# Fitting an antibody to a RelE/ParE family toxin

How can an antibody cover oily side chains while accommodating the charges beside them? That is the problem posed by this type II toxin-antitoxin system RelE/ParE family toxin from Oxalobacteraceae, where leucines and tyrosines lie among arginines and acidic residues.

Target sequence: MNIIWTNAARDDVLEIRAYLKRYQSPAFVKKVTEQIRDEAGSLKDWPSKGTYVPELEELQLDQYRELLAGQHRIIFERASEAFYIHIVCHTSRDLEALLRRRLLADA

Starting antibody Fv: VH: QVQLQQSGPRLVRPSQTLSLTCAISGDSVSSTGVWWSWIRQSPSRGLEWLGRTMTGKKWINDYAVSVKSRITVNPDTSRNQFTLQLNSVTPEDTALYYCARKSLRLGPPEGSRSYWGQGTLVTVSS VL: QSALTQPASVSGSPGQSITISCTGTSSNMGDDDVVSWYQQHPDKAPKVLLYEVSNRASGVSSRFSGSKSGNTASLTISGLQAEDQADYHCSSKADNGDRVFGGGTKLTVL

Predicted complex (target, then binder):
């Protein structure tokens, strides 16, 4: 079962890396990036992993789950053929505010 | 297949209440994470978003500032429809009125389909 | 008077590319990435083409693309076809929470 990174999730990781590079060693940036990738990758071996996302559950959007990689939340869903990684954010971030910008309404 | 079917009067007198109905098939008005919206269109103003409703614990109603004092959007779960009421209409409320379905989701690479009603031309005139 | 400014009309020949602009202010388009584009044929409801600036709605041809720089979003249609003749509307989310629209652009395919 494949793991697909959305454009938004890839941009999230790039933003995290850019932030860390200003304040942390290259080794630390690499460590955090690997933690995120490895935790998301664990879904290949452990497809039932993850808990409900409280902020999305309040909107009754219970198809989304989250993983914790160090100090970062990984928000994903299982589709018929793949896992889709949607958001990567630091645990201190206001996810509800982020979701108000990320939840799409296409009409 | 989701379809939205509009109904309501085509002529309304000034100062009266404009009432329109949008019947839903292929989905439920109580579906979680879905906005049921009203938009109107006129030659002078173009498209105008009026307001929306969502059933559930959060995000009940959201109205455009310009009409907030006069508008109500109500879901009706028993008939699987939602309504627009616009009070104290004037000739400036003459427009083609649309209902629409707008789902909340985190985006995959492709988006959802757009679902709009057929439109109802409402004239506000004496 | 629309909250977002679009050209009233644009034209192009089959096979060409055209671009339609949509300009707002910092309060209704600035850092906001919730720009959408709609296509409307005569006597039909609008349908969404693009959402979140550049993402295509389901079933929309890759000939339609979008971008945004500052307070200006752009819709580009490449390989113009006769059926692309329609009105095109942009929208964004203003700081007050309202979804606002441009005045619309009539595209004529010559």
């Amino acid at each position: 079962m494949n793991i697909i990174w959305t454009n938004a999730a890839r941009d999230d990781v790039l933003e995290i890396r850019a932030y860390l590079k200003r304040y942390q060693s290259p080794a630390f940036v690499k460590k955090v990036t690997e933690q995120i990738r490895d935790e998301a990758g664990s879904l290949k071996d452990w497809p039932s992993k993850g808990t409900y996302v409280p902020e999305l559950e309040e909107l009754q959007l219970d198809q989304y789950r989250e993983l914790l990689a160090g100090q970062h939340r990984i928000i994903f869903e299982r589709a018929s053929e793949a896992f889709y990684i949607h958001i990567v954010c630091h645990t201190s971030r206001d996810l509800e505010a982020l979701l108000r910008r990320r939840l799409l309404a296409d009409a | 297949q989701v379809q939205l079917q509009q109904s309501g009067p085509r002529l309304v007198r000034p100062s009266q209440t404009l009432s329109l109905t949008c019947a839903i098939s292929g989905d439920s008005v109580s579906s979680t994470g879905v906005w049921w919206s009203w938009i109107r269109q006129s030659p002078s103003r173009g498209l105008e978003w009026l307001g929306r409703t969502m059933t559930g614990k959060k995000w009940i109603n959201d109205y455009a500032v310009s009409v907030k004092s006069r508008i109500t959007v109500n879901p009706d779960t028993s008939r699987n429809q939602f309504t627009l009421q616009l009070n104290s209409v004037t000739p400036e409320d003459t427009a083609l009125y649309y209902c629409a379905r707008k789902s909340l989701r985190l985006g995959p690479p492709e988006g959802s389909r757009s679902y709009w009603g057929q439109g109802t031309l409402v004239t506000v005139s004496s | 008077q629309s909250a977002l400014t679009q050209p009233a009309s644009v034209s192009g020949s089959p096979g060409q590319s055209i671009t339609i602009s949509c300009t707002g202010t910092s309060s209704n388009m600035g850092d906001d990435d919730v720009v959408s584009w709609y296509q409307q044929h005569p006597d039909k409801a609008p349908k969404v083409l693009l959402y979140e600036v550049s993402n295509r709605a389901s079933g929309v041809s890759s000939r339609f693309s979008g971008s945004k720089s500052g307070n200006t979003a752009s819709l580009t249609i490449s390989g113009l076809q006769a059926e692309d003749q329609a009105d095109y509307h942009c929208s964004s989310k203003a700081d007050n929470g309202d979804r606002v629209f441009g005045g619309g652009t009539k595209l004529t395919v010559l």

Every structure and binding verdict here comes from computation rather than experiment. Numbering is sequential along each chain. Each variant is made from, and compared with, the best design so far, initially the starting antibody.

## 1. Heavy-chain R101Y/R105K

Does this pair help, hurt or make no difference? It is predicted to hurt and is dropped.

In CDR-H3, R101 has no stable contact, while R105 forms a backbone-to-backbone hydrogen bond with target L104. Lysine could keep that bond in principle, but the variant cannot be placed reliably, leaving the loss unexplained.

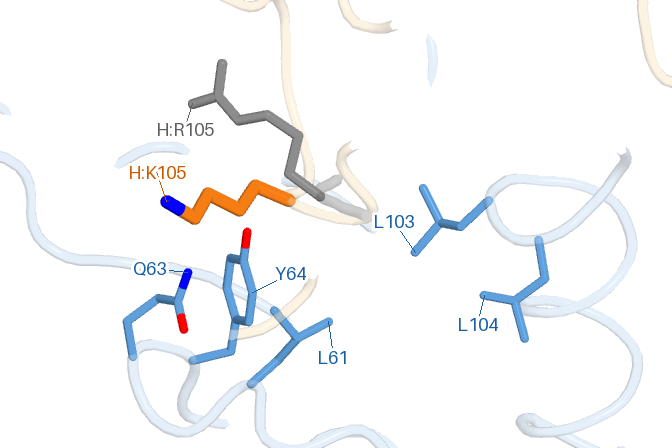
Heavy-chain R105K, with the old side chain gray and the new one orange, beside target Q63, Y64 and L104 in blue. Dashes in these pictures mark polar contacts in a single prediction; the text goes by what most predictions agree on, which may be fewer bonds.

## 2. Heavy-chain K58Y/R101Y

What happens to binding strength? Predicted strength decreases, so the starting design stays.

K58 in CDR-H2 only grazes target E58, and the variant has no dependable binding geometry. Heavy-chain R101Y recurs here, so that arginine may matter indirectly, although it is never changed alone.

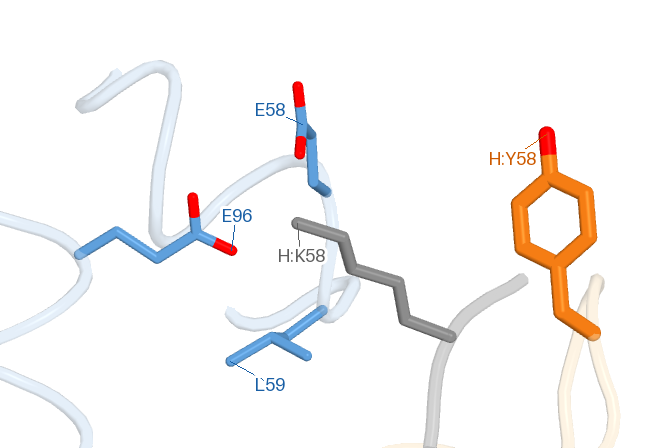
Heavy-chain K58Y, overlaid on the earlier pose, with target E58, L59 and E96.

## 3. Heavy-chain L106W, light-chain K93Q

Does this variant lose affinity? Yes, predicted affinity falls, and neither mutation is kept.

Heavy-chain L106 nestles against target Y64, H86, I87, R102 and L103, whereas light-chain K93 has no lasting contact. Tryptophan may fit the leucine's site poorly, though no trustworthy complex emerges to show this.

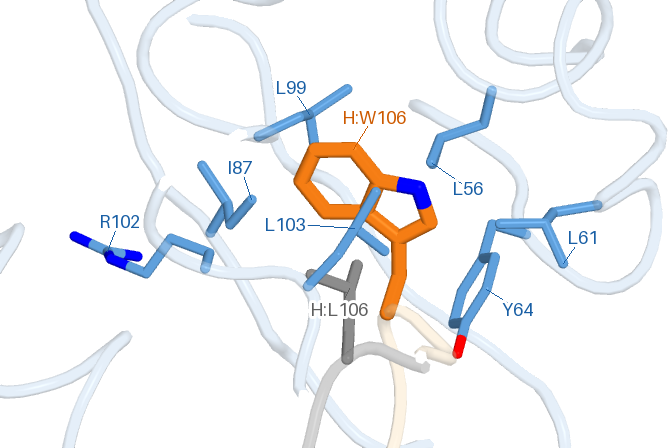
Heavy-chain L106W, overlaid on the earlier pose, with target Y64, I87, R102 and L103.

## 4. Heavy-chain S103F/S114I

Are these mutations helpful, harmful or neutral? They are about neutral in the prediction and are not adopted.

These CDR-H3 serines skim the target's tail, L104 to A107. The new phenylalanine merely brushes target Q63, and the isoleucine target D106, so the added hydrophobic surface apparently finds little to cover.

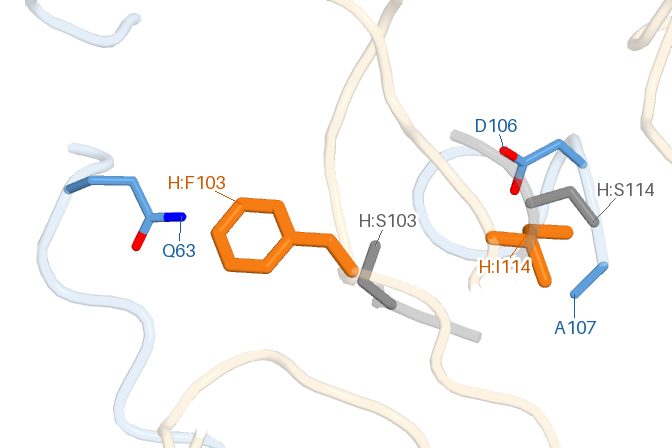
Heavy-chain S103F/S114I with target Q63, D106 and A107.

## 5. Heavy-chain G107L, light-chain E52R

How does binding strength respond? Computed strength decreases, and the pair is discarded.

Heavy-chain G107 lightly contacts target T6, H86 and L104, while light-chain E52 rests against target L104. Leucine could restrict CDR-H3, and arginine reverses a charge near a basic helix. The variant's placement is too uncertain to separate these possibilities.

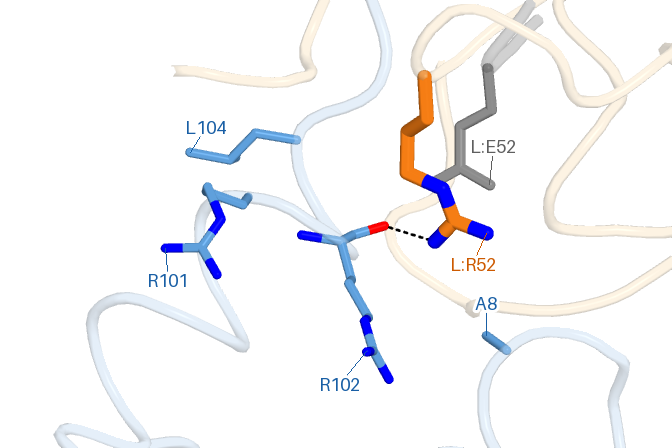
Light-chain E52R with target R101, R102 and L104.

## 6. Heavy-chain W59L/G107T

Is affinity lost? Yes, modelled affinity drops, and the starting design remains.

W59 in CDR-H2 has no persistent target contact. Branched threonine may constrain the CDR-H3 glycine position near target H86, as leucine might, but without a reliable complex this is only an inference.

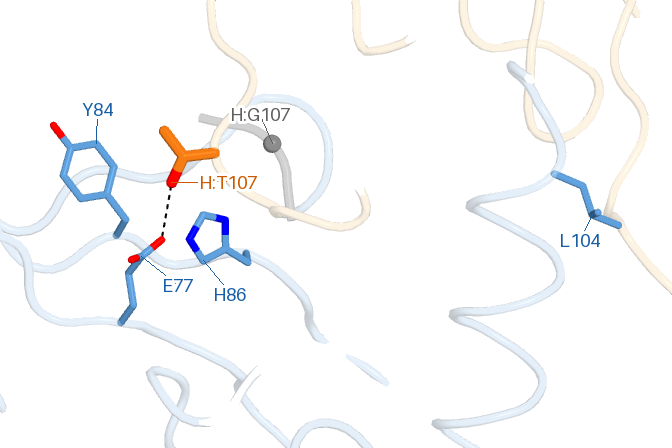
Heavy-chain G107T with target E77, Y84, H86 and L104.

## 7. Heavy-chain G33D, light-chain E52D

Do these aspartates help, hurt or change nothing? They are predicted to hurt and are left behind.

Heavy-chain G33 grazes target L61, an unpromising neighbour for a charge. Shortening light-chain E52 preserves its charge but might sacrifice packing against target L104. The new contacts cannot be assigned with confidence.

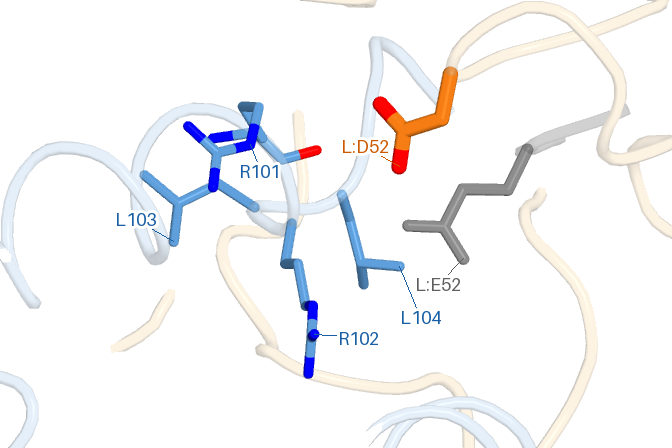
Light-chain E52D with target R101, R102, L103 and L104.

## 8. Heavy-chain K58R/L106P

What is the impact on binding strength? It is expected to decrease, so neither mutation stays.

K58R conserves the charge near target E58. Heavy-chain L106 both packs against target Y64 and hydrogen-bonds to it through the backbone. Proline, rigid and lacking an amide hydrogen, could disturb either role, though the variant's geometry is unresolved.

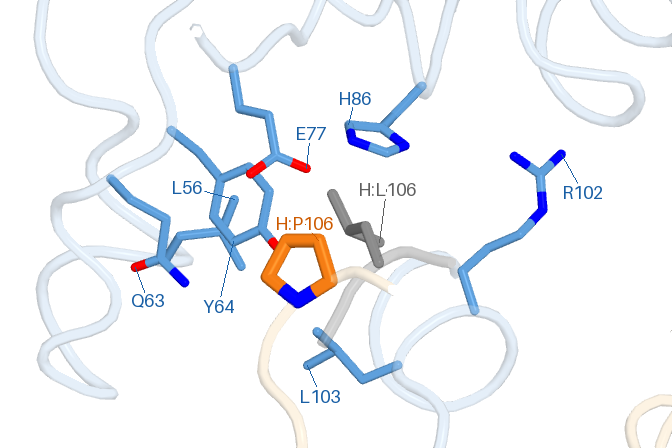
Heavy-chain L106P, overlaid on the earlier pose, with target Y64, H86 and L103.

## 9. Heavy-chain S112Y, light-chain R99L

Does this variant lose affinity? No, predicted affinity rises greatly, making it the best design so far.

Neither original residue holds a steady contact. Now heavy-chain Y112 hydrogen-bonds to target D106, and L99 in CDR-L3 lies against target A105, D106 and A107. Tyrosine's reach and leucine's nonpolar surface plausibly suit this tail, although their contributions cannot be separated.

Elsewhere, heavy-chain W35 and R52 meet target L104, and light-chain D32 forms a salt bridge with target R93. Heavy-chain L106 gives up its packing against target R102.

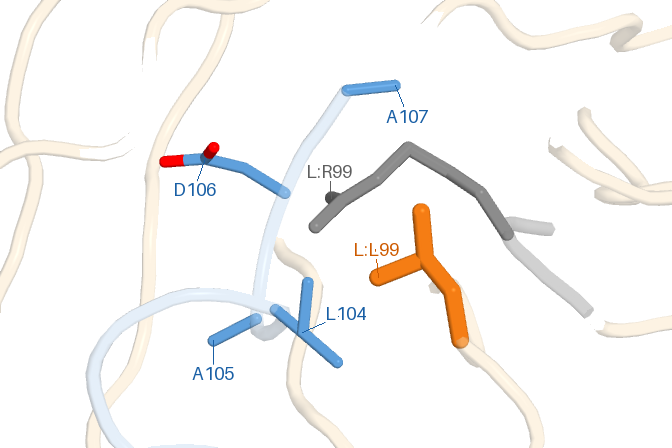
Light-chain R99L with target L104, A105, D106 and A107.

## 10. Light-chain D33A/K93L

Does removing these charges help, hurt or do neither? It is predicted to help, and both mutations are carried forward.

Alanine in CDR-L1 surrenders a salt bridge with target R101. Leucine in CDR-L3 retains the packing that lysine has by now acquired against target R100, R101 and L104, and its backbone hydrogen-bonds to that R101. Leucine may better suit the arginines' hydrocarbon stems. Heavy-chain P109 also gains contact with target E77, while heavy-chain P108 leaves target T6.

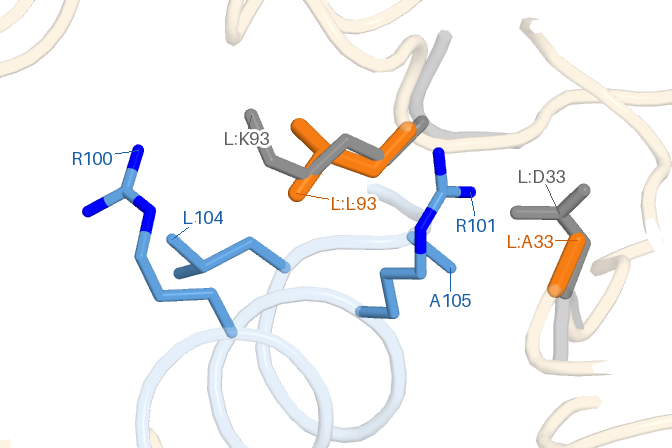
Light-chain D33A/K93L with target R100, R101, L104 and A105.

## 11. Heavy-chain G107Y/Y112H

How is binding strength affected? Predicted strength decreases, so the pair is dropped.

Histidine preserves the hydrogen bond to target D106, and the new tyrosine reaches target T6. However, heavy-chain R105 loses its hydrogen bond to target Y64, and heavy-chain K102 and P109 lose packing against target D106 and E77, respectively. Replacing glycine may again distort CDR-H3.

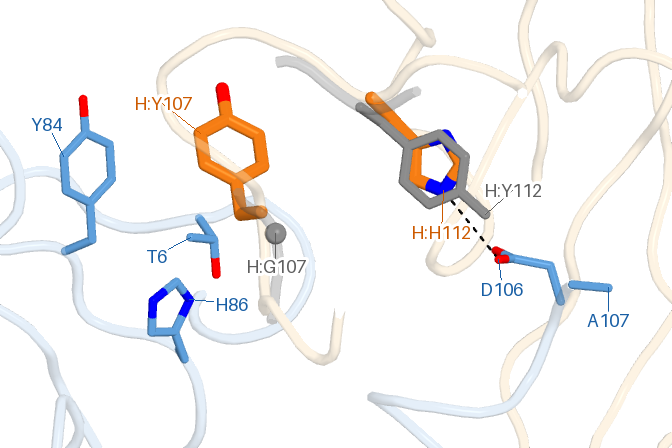
Heavy-chain G107Y/Y112H with target T6, H86 and D106.

## 12. Heavy-chain T55Y/K102R

Does this pair cost affinity? No, computed affinity increases, giving the best design so far.

Neither residue at heavy-chain position 55 engages the target steadily. Arginine, like lysine, packs against target D106 and A107 and forms a salt bridge with that aspartate. Light-chain S54 gains a hydrogen bond to target N7, but heavy-chain R105 loses its bond to target Y64, and heavy-chain P109 leaves target E77. These contacts do not clearly explain the gain.

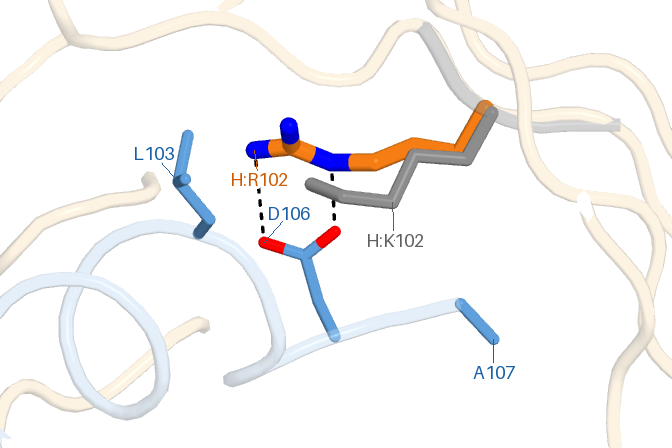
Heavy-chain K102R with target L103, D106 and A107.

## 13. Light-chain S36H/L93R

Is this combination helpful, harmful or neutral? It is predicted to be very harmful and is rejected.

Serine hydrogen-bonds to target D106, and histidine bonds to that residue's backbone. Arginine trades leucine's packing against target R100, R101 and L104 for contact with A105 and hydrogen bonds to the tail's backbone. Heavy-chain R52, R102 and L104 also lose some packing. The added polar contacts apparently cannot replace the earlier fit.

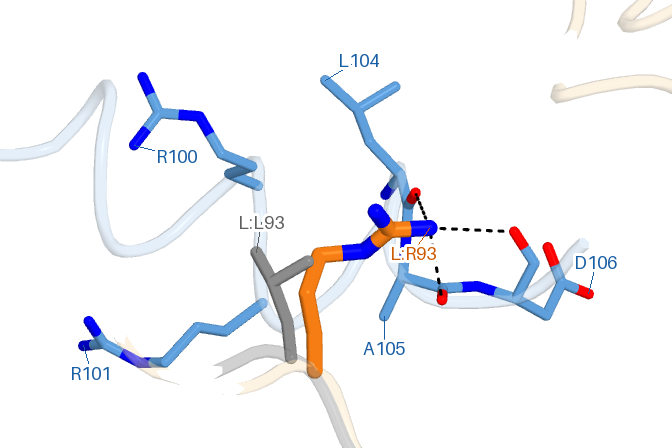
Light-chain L93R with target R100, R101, L104, A105 and D106.

## 14. Heavy-chain L104D, light-chain D95K

What do these mutations do to binding strength? Modelled strength decreases sharply, and neither is kept.

Heavy-chain L104 sits among target L59, L61 and L103, while light-chain D95 forms a salt bridge with target R101. No convincing complex emerges, but burying a carboxylate among leucines and facing arginine with lysine could both be costly.

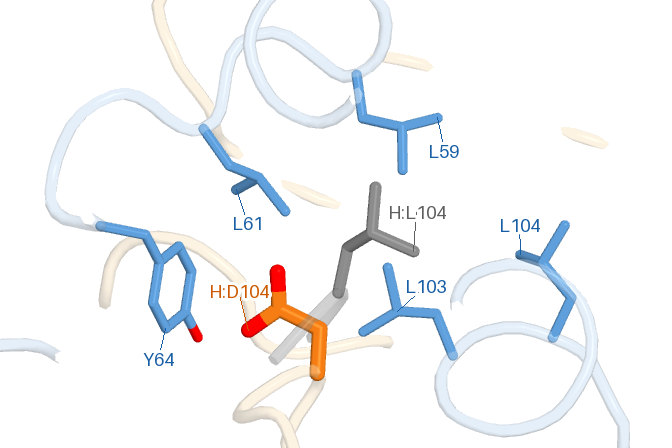
Heavy-chain L104D with target L59, L61 and L103.

## 15. Heavy-chain L106M, light-chain S91M

Does this variant lose affinity? Yes, the predicted loss is large, and the pair is discarded.

Heavy-chain M106 retains target H86 and L103 but loses Y64, I87 and L99, and its backbone hydrogen bond moves to target E77. Light-chain M91 exchanges serine's hydrogen bond to the target A105 backbone for packing against D106. Despite new contacts elsewhere, heavy-chain R102 loses its salt bridge to target D106. Side-chain shape seems to matter beyond hydrophobicity.

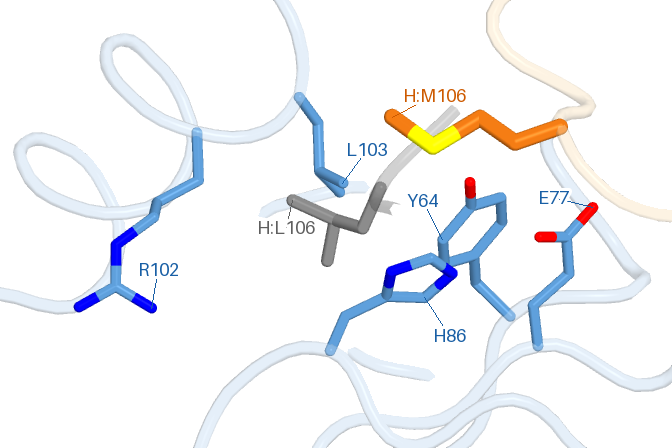
Heavy-chain L106M, with the old binder overlaid on the new pose, beside target Y64, E77, H86 and L103.

## 16. Light-chain E52L/S91A

Does this pair help, hurt or leave binding unchanged? It is predicted to hurt and is not adopted.

Leucine settles against target R102, which glutamate now only grazes, but alanine lacks the hydroxyl that bonds to the target A105 backbone. CDR-H3 gains some contacts, yet heavy-chain L104 leaves target L59, and heavy-chain D62 loses its salt bridge with target R100. Both replacements of light-chain S91 accompany losses, suggesting that its hydroxyl matters.

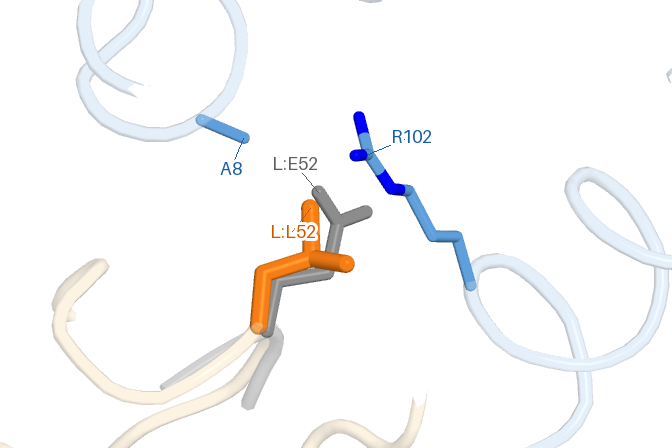
Light-chain E52L with target A8 and R102.

## What this target wants from a binder

The best design overall carries heavy-chain T55Y/K102R/S112Y and light-chain D33A/K93L/R99L. Its interface is confidently modelled, and its predicted binding is far better than the starting antibody's.

Final sequence: VH: QVQLQQSGPRLVRPSQTLSLTCAISGDSVSSTGVWWSWIRQSPSRGLEWLGRTMYGKKWINDYAVSVKSRITVNPDTSRNQFTLQLNSVTPEDTALYYCARRSLRLGPPEGYRSYWGQGTLVTVSS VL: QSALTQPASVSGSPGQSITISCTGTSSNMGDDAVVSWYQQHPDKAPKVLLYEVSNRASGVSSRFSGSKSGNTASLTISGLQAEDQADYHCSSLADNGDLVFGGGTKLTVL

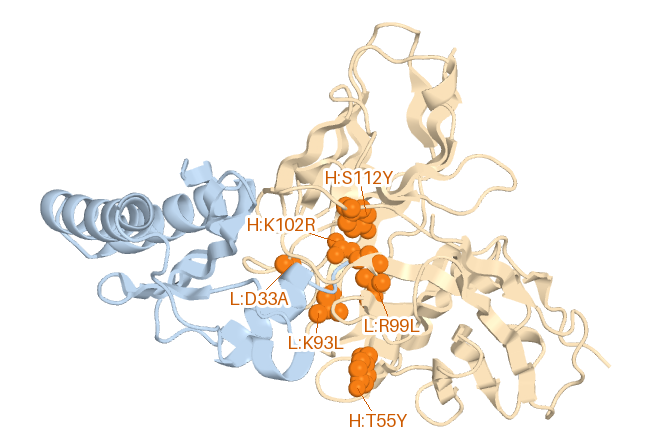
The whole final complex, with the target pale blue, the binder pale orange and side chains that differ from the start as orange spheres.

The predictions favor leucines against the target's nonpolar surfaces: heavy-chain L104 among target L59, L61 and L103, heavy-chain L106 beside target Y64, H86 and I87, light-chain L93 against target R100, R101 and L104, and light-chain L99 along the tail.

They also favor well-placed polar partners. Target D106 pairs with a positive side chain at heavy-chain 102 and hydroxyls on heavy-chain Y112 and light-chain S36. Light-chain S91 bonds to the tail's backbone, while acidic light-chain D32 and D95 meet target R93 and R101.

Because every mutation comes paired, individual preferences remain inferences. With that caution, the predictions favor keeping heavy-chain G107 flexible, and avoiding charge at the leucine positions, reshaping of heavy-chain L106, or bulk at the light-chain serines that hold the tail.